Substitutions in an antibody Fv modelled against Cmr5

The target is the CRISPR type III-B/RAMP module-associated protein Cmr5 from the Nitrospinae/Tectomicrobia group.

Target sequence (residues cited without a prefix): MKAEPVLAKLNELRKDAEGEGGVEEEALYHAFCFVSYEAGPFGEFVEKGKAPAGKKGVPPGARARAYLDALEGLREEVAGDEGGMEFIALDRAAGFIARTLGDFQAYLNEAGEGR

Starting Fv (heavy chain H: and light chain L:, each numbered sequentially): VH: EVKLEESGAELVRPGASVTLSCAASGYTSTSYFSHWVKQPPVGGLEWIGTLFPKKGTTAYNQNFKGRATLTADKSSSTAYMELRSLTSEDSAVYYCTRRELNKGDLESFIYEHYWGQGTSVTVSS VL: DIQMTQSPSSLSASLGGKVTITCQSSQDLFVYVGWYQHKPGKGPRLLIHYAQFLQPDIPSRFSGSGSGRDYSFSISNLEPEDTATYYCLQFKKIERTFGAGTKLELK

Predicted starting complex, target first:
């Protein structure tokens, strides 16, 4: 599967959530930004099944765990259509972030509060 | 603190139906999943099905498809499982579990799974 | 349907020791695996989520690892309260599958 449609769908989900408020909007925003910053490794994960290796020694904190949990929740709500792009985008984003949760926390530390 | 209270023990005849309930208390969130798990007297855990309350969709284990129905009442924070056409193989303890997301307090970790105490169902003639 | 092959089916171990339990999947799960503890008379308890993430209030002597099809779960510094049955669970697919379970007893 090509990574470009997966990223495009994740961005669509992020845009659809704008203005809703809450942890799900924040999770989609930061997930999209993080996987975009990590486009090479994310692409290899999506296209080749290559498990990403976390590179930073930052322990995952409450923000990283909360956003991963929110992505899991969104993924589960659409799990009735596992072949649909909404499920695939959430599944690949959550899986990638779970494997790189320390790096995601490091990204969040630099992004600051508001974004 | 979230607590799940499951309905009391059931003694039923083969061919009957039973409806089990799982009520949540201590609550602040409406975004959650409801899952049901079977624990037979001999053997391991078996996932029965999941209710996704936001969209109202359901998913079932093939062994229970057509015999189990999951529903929920959001006003009472109660999930239900109806199990039909019971046989002695349905004698088991049935657990409900729920996943909750609390946004407000980052030190109270948000990602938790809560489990009920179990409901014993005995099917005998 | 995804098959989860859990081994061993039972273990006997000494206090302060270490045990390792494995699950093999018939399909690639990425990291969509959980590990549960189940004691008689209580509901199951999630210990490890996404193959490696320790849940809140779970002691750090519990750990998990793996990806793809092969997953491991370990308990170090075994304590008497660790006597339980342990299950892996796949949640990659909407229809979830538990492993058959591993009964752990301490001598």

All structures and binding effects described here are inferred by computation, not observed in experiments.

1. L:tyrosine 32 to phenylalanine, in CDR-L1, ranks worse than the starting design. The tyrosine packs on Arg75 and Asp91 and hydrogen-bonds to both, as well as to the backbone of Asp91 and Gly95. Phenylalanine lies against Arg75, Ala94 and Gly95 but makes none of these bonds, which suggests that the hydroxyl matters at this polar site.

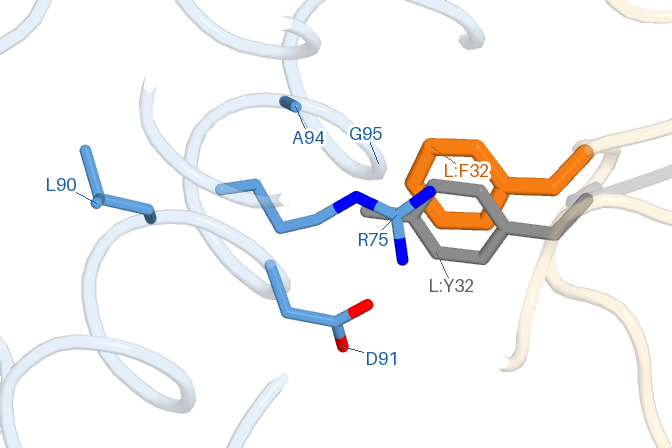
L:tyrosine 32 to phenylalanine near Arg75, Asp91, Ala94 and Gly95, with the old side chain gray, the new one orange and target residues blue. Dashes in these pictures mark polar contacts in a single prediction; the discussion ignores those that don't recur across predictions.

2. H:tyrosine 111 to asparagine, in CDR-H3, outperforms the parent in silico. The tyrosine rests on Asp69, whereas asparagine only grazes it. No new contact accounts for the gain, although a small polar group may be easier to accommodate than a ring beside this carboxylate. The variant becomes the parent.

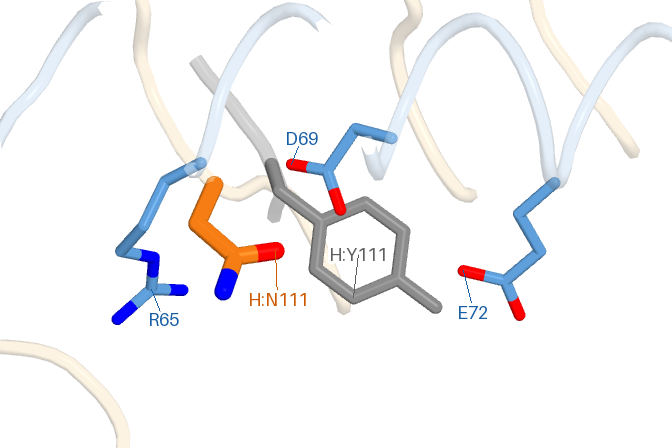
H:tyrosine 111 to asparagine near Arg65, Asp69 and Glu72.

3. Together, H:arginine 99 to glutamate, H:asparagine 111 to arginine and L:tyrosine 50 to tryptophan are predicted to diminish binding. In CDR-H3, H:Arg99 forms salt bridges with Asp69 and Glu72; glutamate gives these up and places a negative charge near Glu72. H:Arg111 supplies its own salt bridge to Glu72, and L:Trp50 in CDR-L2 adds Ala94 to the tyrosine's contacts with Leu68, Glu72 and Ala98. Charge reversal against an acidic helix is a plausible cause, but it is not tested alone.

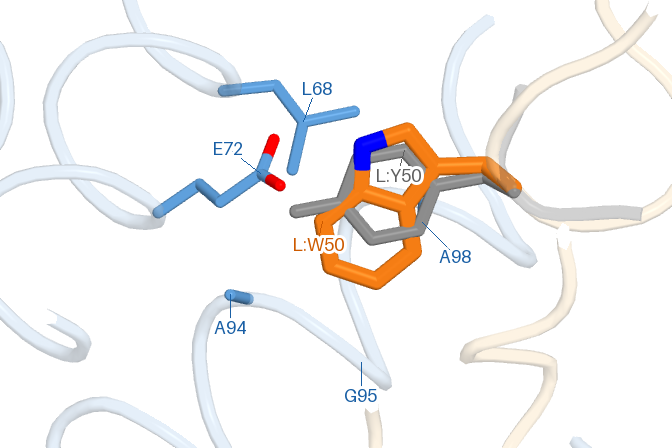
L:tyrosine 50 to tryptophan near Leu68, Glu72, Ala94 and Ala98.

4. A variant combining H:phenylalanine 52 to tyrosine, L:tyrosine 32 to aspartate and L:lysine 92 to arginine ranks far worse. In the parent, H:Phe52 of CDR-H2 touches Glu76, L:Tyr32 bonds to Arg75, Asp91 and Gly95, and L:Lys92 of CDR-L3 pairs with Asp91. The variant has no reliable modelled complex, so its contacts cannot be read. An aspartate near Asp91 is suspect on chemical grounds, though this variant cannot apportion the loss.

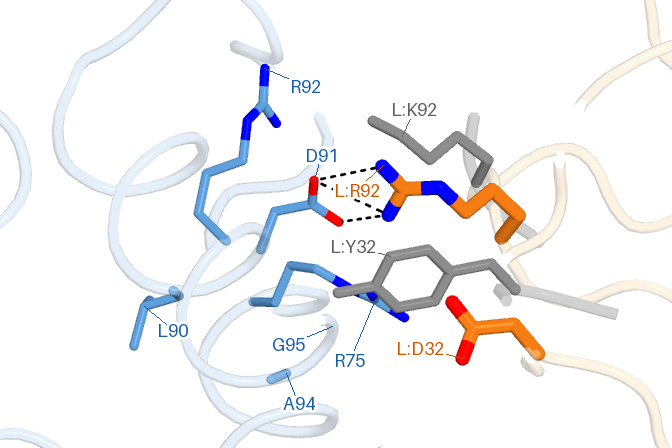
L:lysine 92 to arginine and L:tyrosine 32 to aspartate near Arg75, Asp91, Arg92 and Gly95.

5. With H:leucine 106 to isoleucine, L:tyrosine 50 to isoleucine and L:arginine 96 to tyrosine, the design underperforms in silico. H:Ile106, in CDR-H3, extends the leucine's contact with Tyr67 to Arg63 and Ala66. L:Ile50 keeps Leu68 and Glu72 but no longer reaches Ala98, and L:Tyr96, in CDR-L3, replaces a salt bridge to Glu76 with a hydrogen bond. CDR-H2 also loses packing on Glu76 and Glu77, while CDR-H3 gains some elsewhere. These mixed changes single out no one substitution.

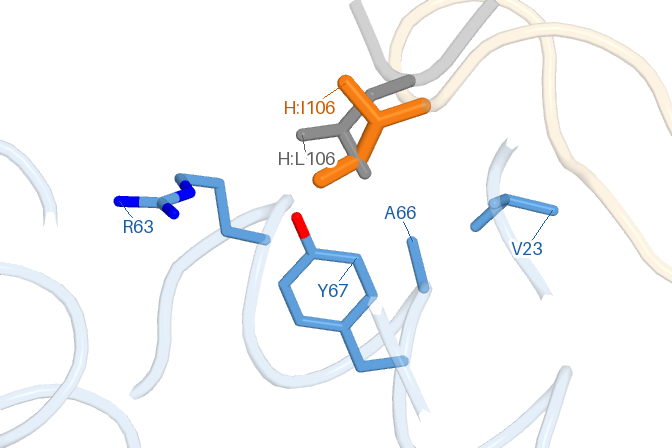
H:leucine 106 to isoleucine near Val23, Arg63, Ala66 and Tyr67.

6. H:phenylalanine 33 to leucine, in CDR-H1, ranks below the parent. The ring spans Gly73, Glu76 and Glu77, whereas leucine reaches only Glu76, and H:Phe109 also loses contact with Arg65. Glycine leaves an open patch on a helix, which a broad, flat side chain probably covers better than a branched one.

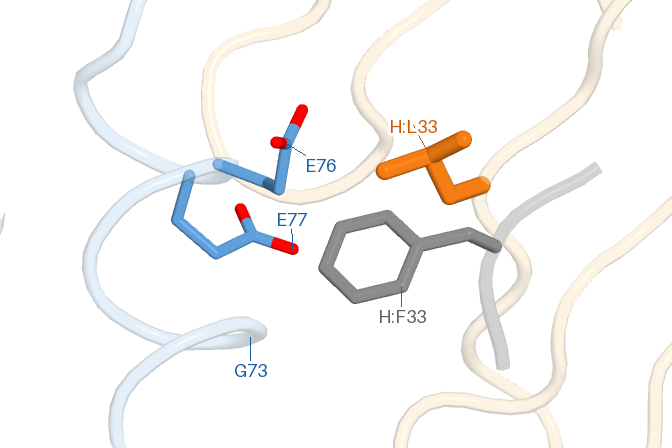
H:phenylalanine 33 to leucine near Gly73, Glu76 and Glu77.

7. L:tyrosine 32 to arginine is predicted to diminish binding sharply. Arginine forms salt bridges with Glu72 and Asp91 and keeps the hydrogen bond to the Asp91 backbone, but it loses Gly95 and brings a positive charge close to Arg75. H:Arg99 meanwhile loses its salt bridge with Glu72 and its bond to the Asp69 backbone. A site bearing both charges seems to suit a neutral polar ring better than a cation.

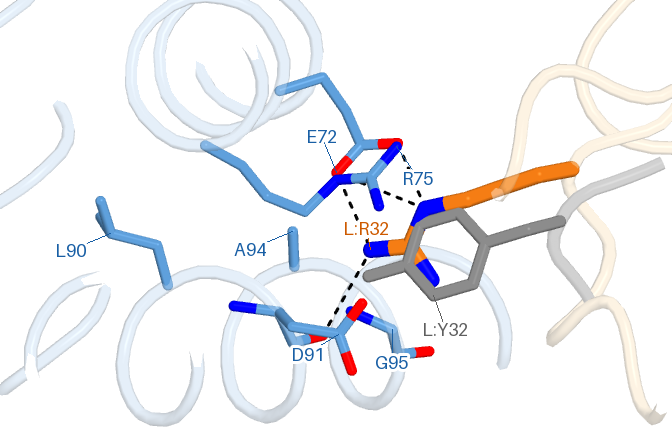
L:tyrosine 32 to arginine near Glu72, Arg75, Asp91 and Gly95.

8. L:tyrosine 50 to histidine underperforms by a wide margin in silico. Histidine retains the packing on Leu68, Glu72 and Ala98 and adds a hydrogen bond to Glu72. However, L:His49 loses its own bond to Glu72, L:Tyr32 loses its bond to Arg75, and H:Arg99 stops packing on Glu72. The more polar ring may compete with its neighbours for the glutamate while suiting Leu68 less well.

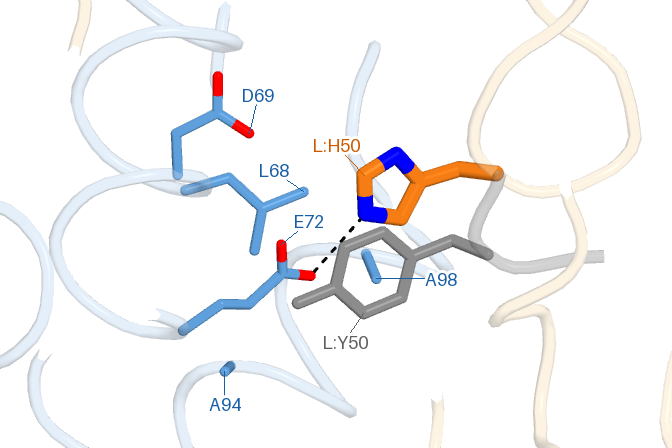
L:tyrosine 50 to histidine near Leu68, Glu72 and Ala98.

9. Changing H:phenylalanine 52 to arginine gives a variant that ranks worse. Packing on Glu76 gives way to salt bridges with Glu24 and Glu77, and H:Lys55 also pairs with Glu77. Against this, H:Lys54 stops packing on Glu77, L:Tyr50 stops packing on Glu72, and L:Tyr32 loses its bond to Arg75. Surface ion pairs must compete with water and may not repay these losses.

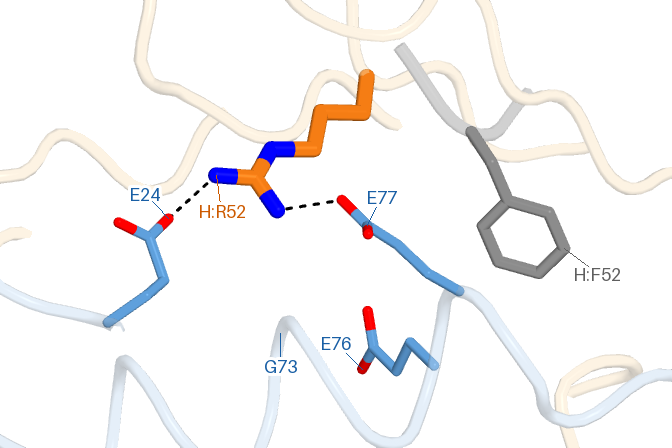
H:phenylalanine 52 to arginine near Glu24, Glu76 and Glu77.

10. L:tyrosine 32 to aspartate, on its own, ranks far worse. No dependable docking geometry emerges to compare with the tyrosine's. Aspartate is probably too short to bridge Arg75, Asp91 and Gly95, and Asp91 may repel it. This substitution could by itself account for variant 4, leaving the other two changes there unjudged.

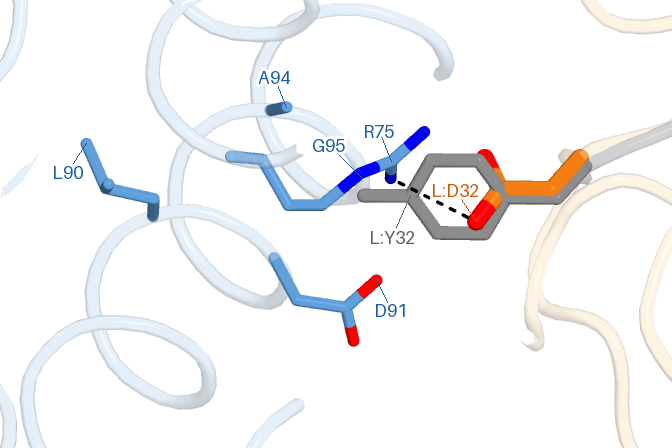
L:tyrosine 32 to aspartate near Arg75, Asp91 and Gly95.

11. For L:tyrosine 32 to leucine, predicted binding is greatly diminished. The placement of the Fv is uncertain, so no new contacts can be assigned. Leucine lacks both the hydroxyl and the flat ring that lies against Arg75. Its larger penalty relative to phenylalanine suggests that the ring contributes in its own right.

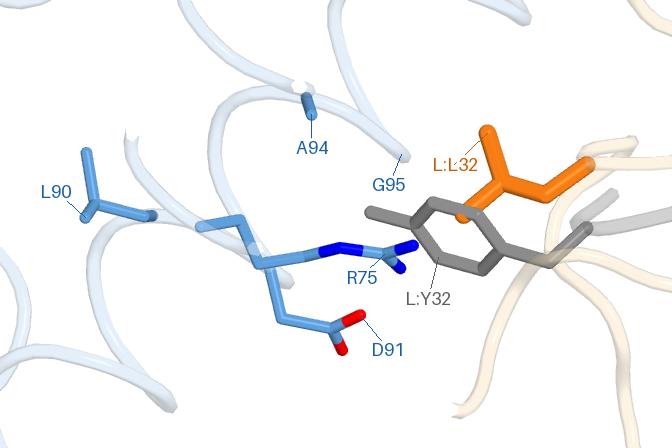
L:tyrosine 32 to leucine near Arg75, Asp91 and Gly95.

12. The combination of H:threonine 57 to asparagine, H:leucine 106 to isoleucine and L:tyrosine 50 to isoleucine is predicted to boost binding. Neither residue at H:57, in CDR-H2, touches the target consistently. H:Ile106 adds Val23 and Arg63 to the contact with Tyr67, while L:Ile50 retains Leu68 and Glu72 but not Ala98. L:Phe53 gains packing on Leu68 and L:Gln55 bonds to Arg65, although H:Arg99 loses its hold on Asp69. Better nonpolar packing may contribute, but both isoleucines also occur in the lower-ranked variant 5, so their effect seems to depend on context. All three substitutions pass into the new parent.

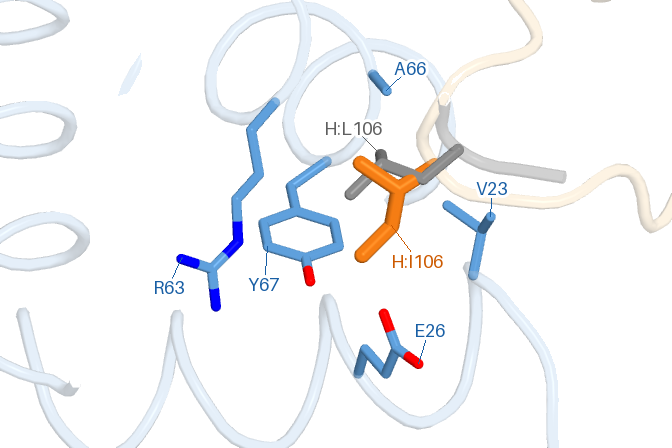
H:leucine 106 to isoleucine near Val23, Arg63, Ala66 and Tyr67.

13. L:isoleucine 94 to threonine, in CDR-L3, ranks about level with the parent. Isoleucine packs on the target loop at Ala79 and Glu82. Threonine keeps the Glu82 contacts and adds hydrogen bonds to Glu82 and the Ala79 backbone, but gives up packing on Ala79. Polar and nonpolar contacts appear to trade evenly here, and isoleucine is retained.

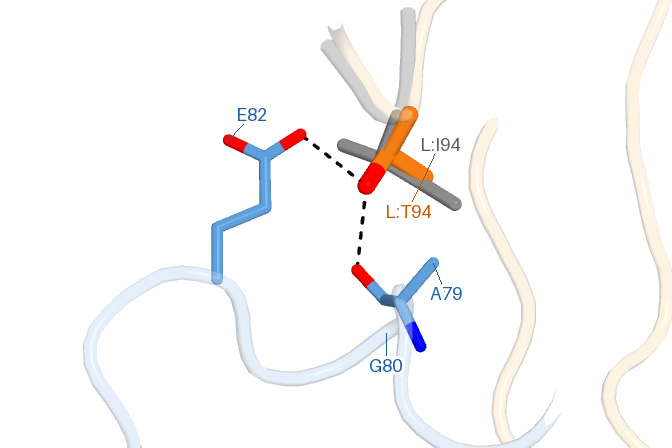
L:isoleucine 94 to threonine near Ala79, Gly80 and Glu82.

14. L:tyrosine 32 to isoleucine strongly underperforms in silico. In this parent, the tyrosine packs on Glu72, Arg75 and Asp91 and bonds to the backbone of Asp91 and Gly95. The variant cannot be placed on the target with confidence. As with leucine, the likely reason is that an aliphatic side chain supplies neither the ring nor the hydroxyl.

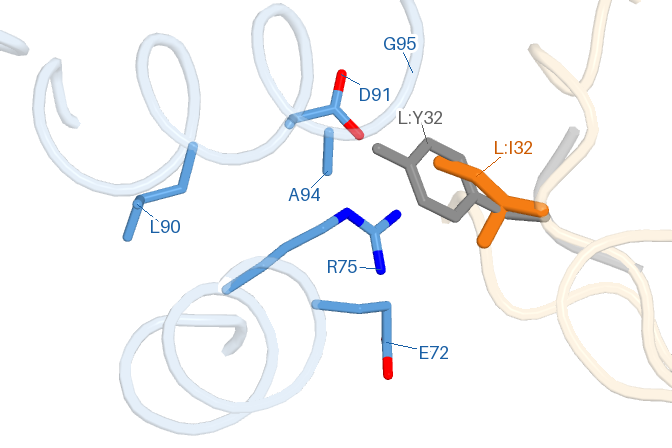
L:tyrosine 32 to isoleucine, laid onto the parent's pose, near Glu72, Arg75, Asp91 and Gly95.

15. H:asparagine 111 to tyrosine, which restores the starting residue, ranks far worse. The asparagine by now hydrogen-bonds to the Asp69 backbone. Tyrosine forfeits that bond and lies on Gly73, and L:Gln55 loses its bond to Arg65. Together with variant 2, this suggests that a compact polar residue fits here better than a bulky ring.

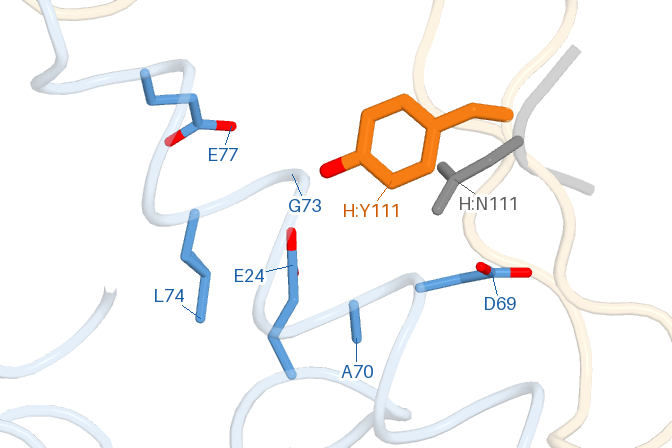
H:asparagine 111 to tyrosine near Asp69, Ala70 and Gly73.

16. L:arginine 96 to tyrosine outperforms the parent in silico. The salt bridge to Glu76 disappears and the tyrosine merely brushes Ala79. Elsewhere, L:Phe30 gains packing on Gly95 and L:Gln55 loses its bond to Arg65. These contacts do not readily explain the gain, and the same substitution is part of the lower-ranked variant 5, so its benefit may depend on its neighbours. It is carried forward.

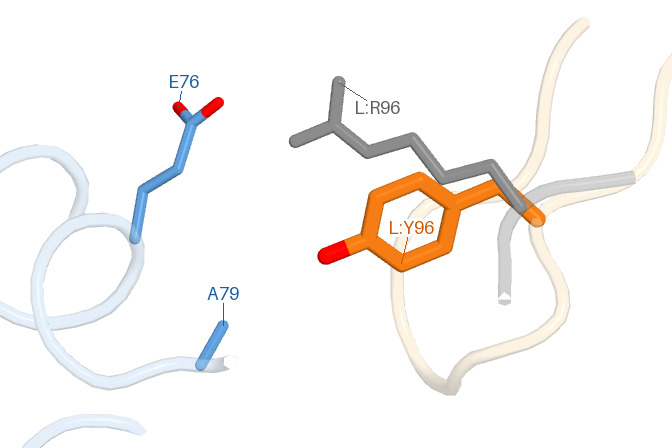
L:arginine 96 to tyrosine near Glu76 and Ala79.

17. Introducing H:leucine 101 to valine, L:aspartate 28 to arginine and L:lysine 93 to arginine is predicted to diminish binding severely. In the parent, H:Leu101 of CDR-H3 covers Gly73, L:Asp28 of CDR-L1 pairs with the target's Arg99, and L:Lys93 of CDR-L3 has only marginal contact with Glu82. The variant yields no trustworthy complex. Repulsion between L:Arg28 and Arg99 is plausible, as is the shorter reach of valine, but neither is isolated.

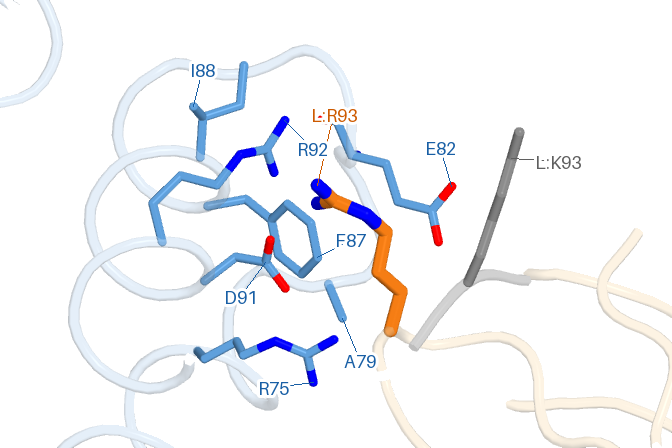
L:lysine 93 to arginine, laid onto the parent's pose, near Arg75, Glu82, Asp91 and Arg92.

The best design overall is variant 16, which carries H:Asn57, H:Ile106, H:Asn111, L:Ile50 and L:Tyr96. It ranks far better than the starting design, and its interface is predicted with confidence.

Final Fv: VH: EVKLEESGAELVRPGASVTLSCAASGYTSTSYFSHWVKQPPVGGLEWIGTLFPKKGNTAYNQNFKGRATLTADKSSSTAYMELRSLTSEDSAVYYCTRRELNKGDIESFINEHYWGQGTSVTVSS VL: DIQMTQSPSSLSASLGGKVTITCQSSQDLFVYVGWYQHKPGKGPRLLIHIAQFLQPDIPSRFSGSGSGRDYSFSISNLEPEDTATYYCLQFKKIEYTFGAGTKLELK

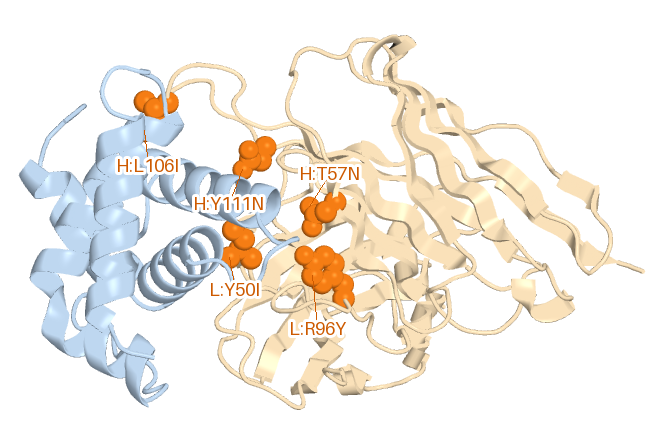
The final complex, with the target pale blue, the binder pale orange and side chains that differ from the start shown as orange spheres.

Against this target, the predictions most clearly favor tyrosine at L:32, its ring against Arg75 and its hydroxyl bonded to the backbone of Asp91 and Gly95. Every replacement tried ranks worse, and the nonaromatic ones far worse. Along the acidic helix from Asp69 to Glu77, they favor a small polar residue at H:111 and an aromatic ring at H:33, with phenylalanine preferred to arginine at H:52.

The final model also has nonpolar side chains on the helical surfaces: L:Ile50 and L:Phe53 at Leu68, H:Ile106 at Ala66 and Tyr67, H:Leu101 at Gly73, and L:Phe30 at Phe45 and Gly95. Complementary charges pair H:Arg99 with Glu72 and Glu76, L:Lys92 with Asp91, L:Asp28 with the target's Arg99, and H:Lys54 and H:Lys55 with Glu86 and Asp81. The individual worth of these contacts is not established. L:94 accepts isoleucine or threonine, and L:96 favors tyrosine over arginine in the final background.

The predictions argue against histidine at L:50, tyrosine at H:111 and, on weaker evidence from combined substitutions, charge reversal at H:99 or L:28. They also discourage adding salt bridges for their own sake: arginine at L:32 or H:52 makes new ion pairs, yet disturbs existing contacts and ranks worse.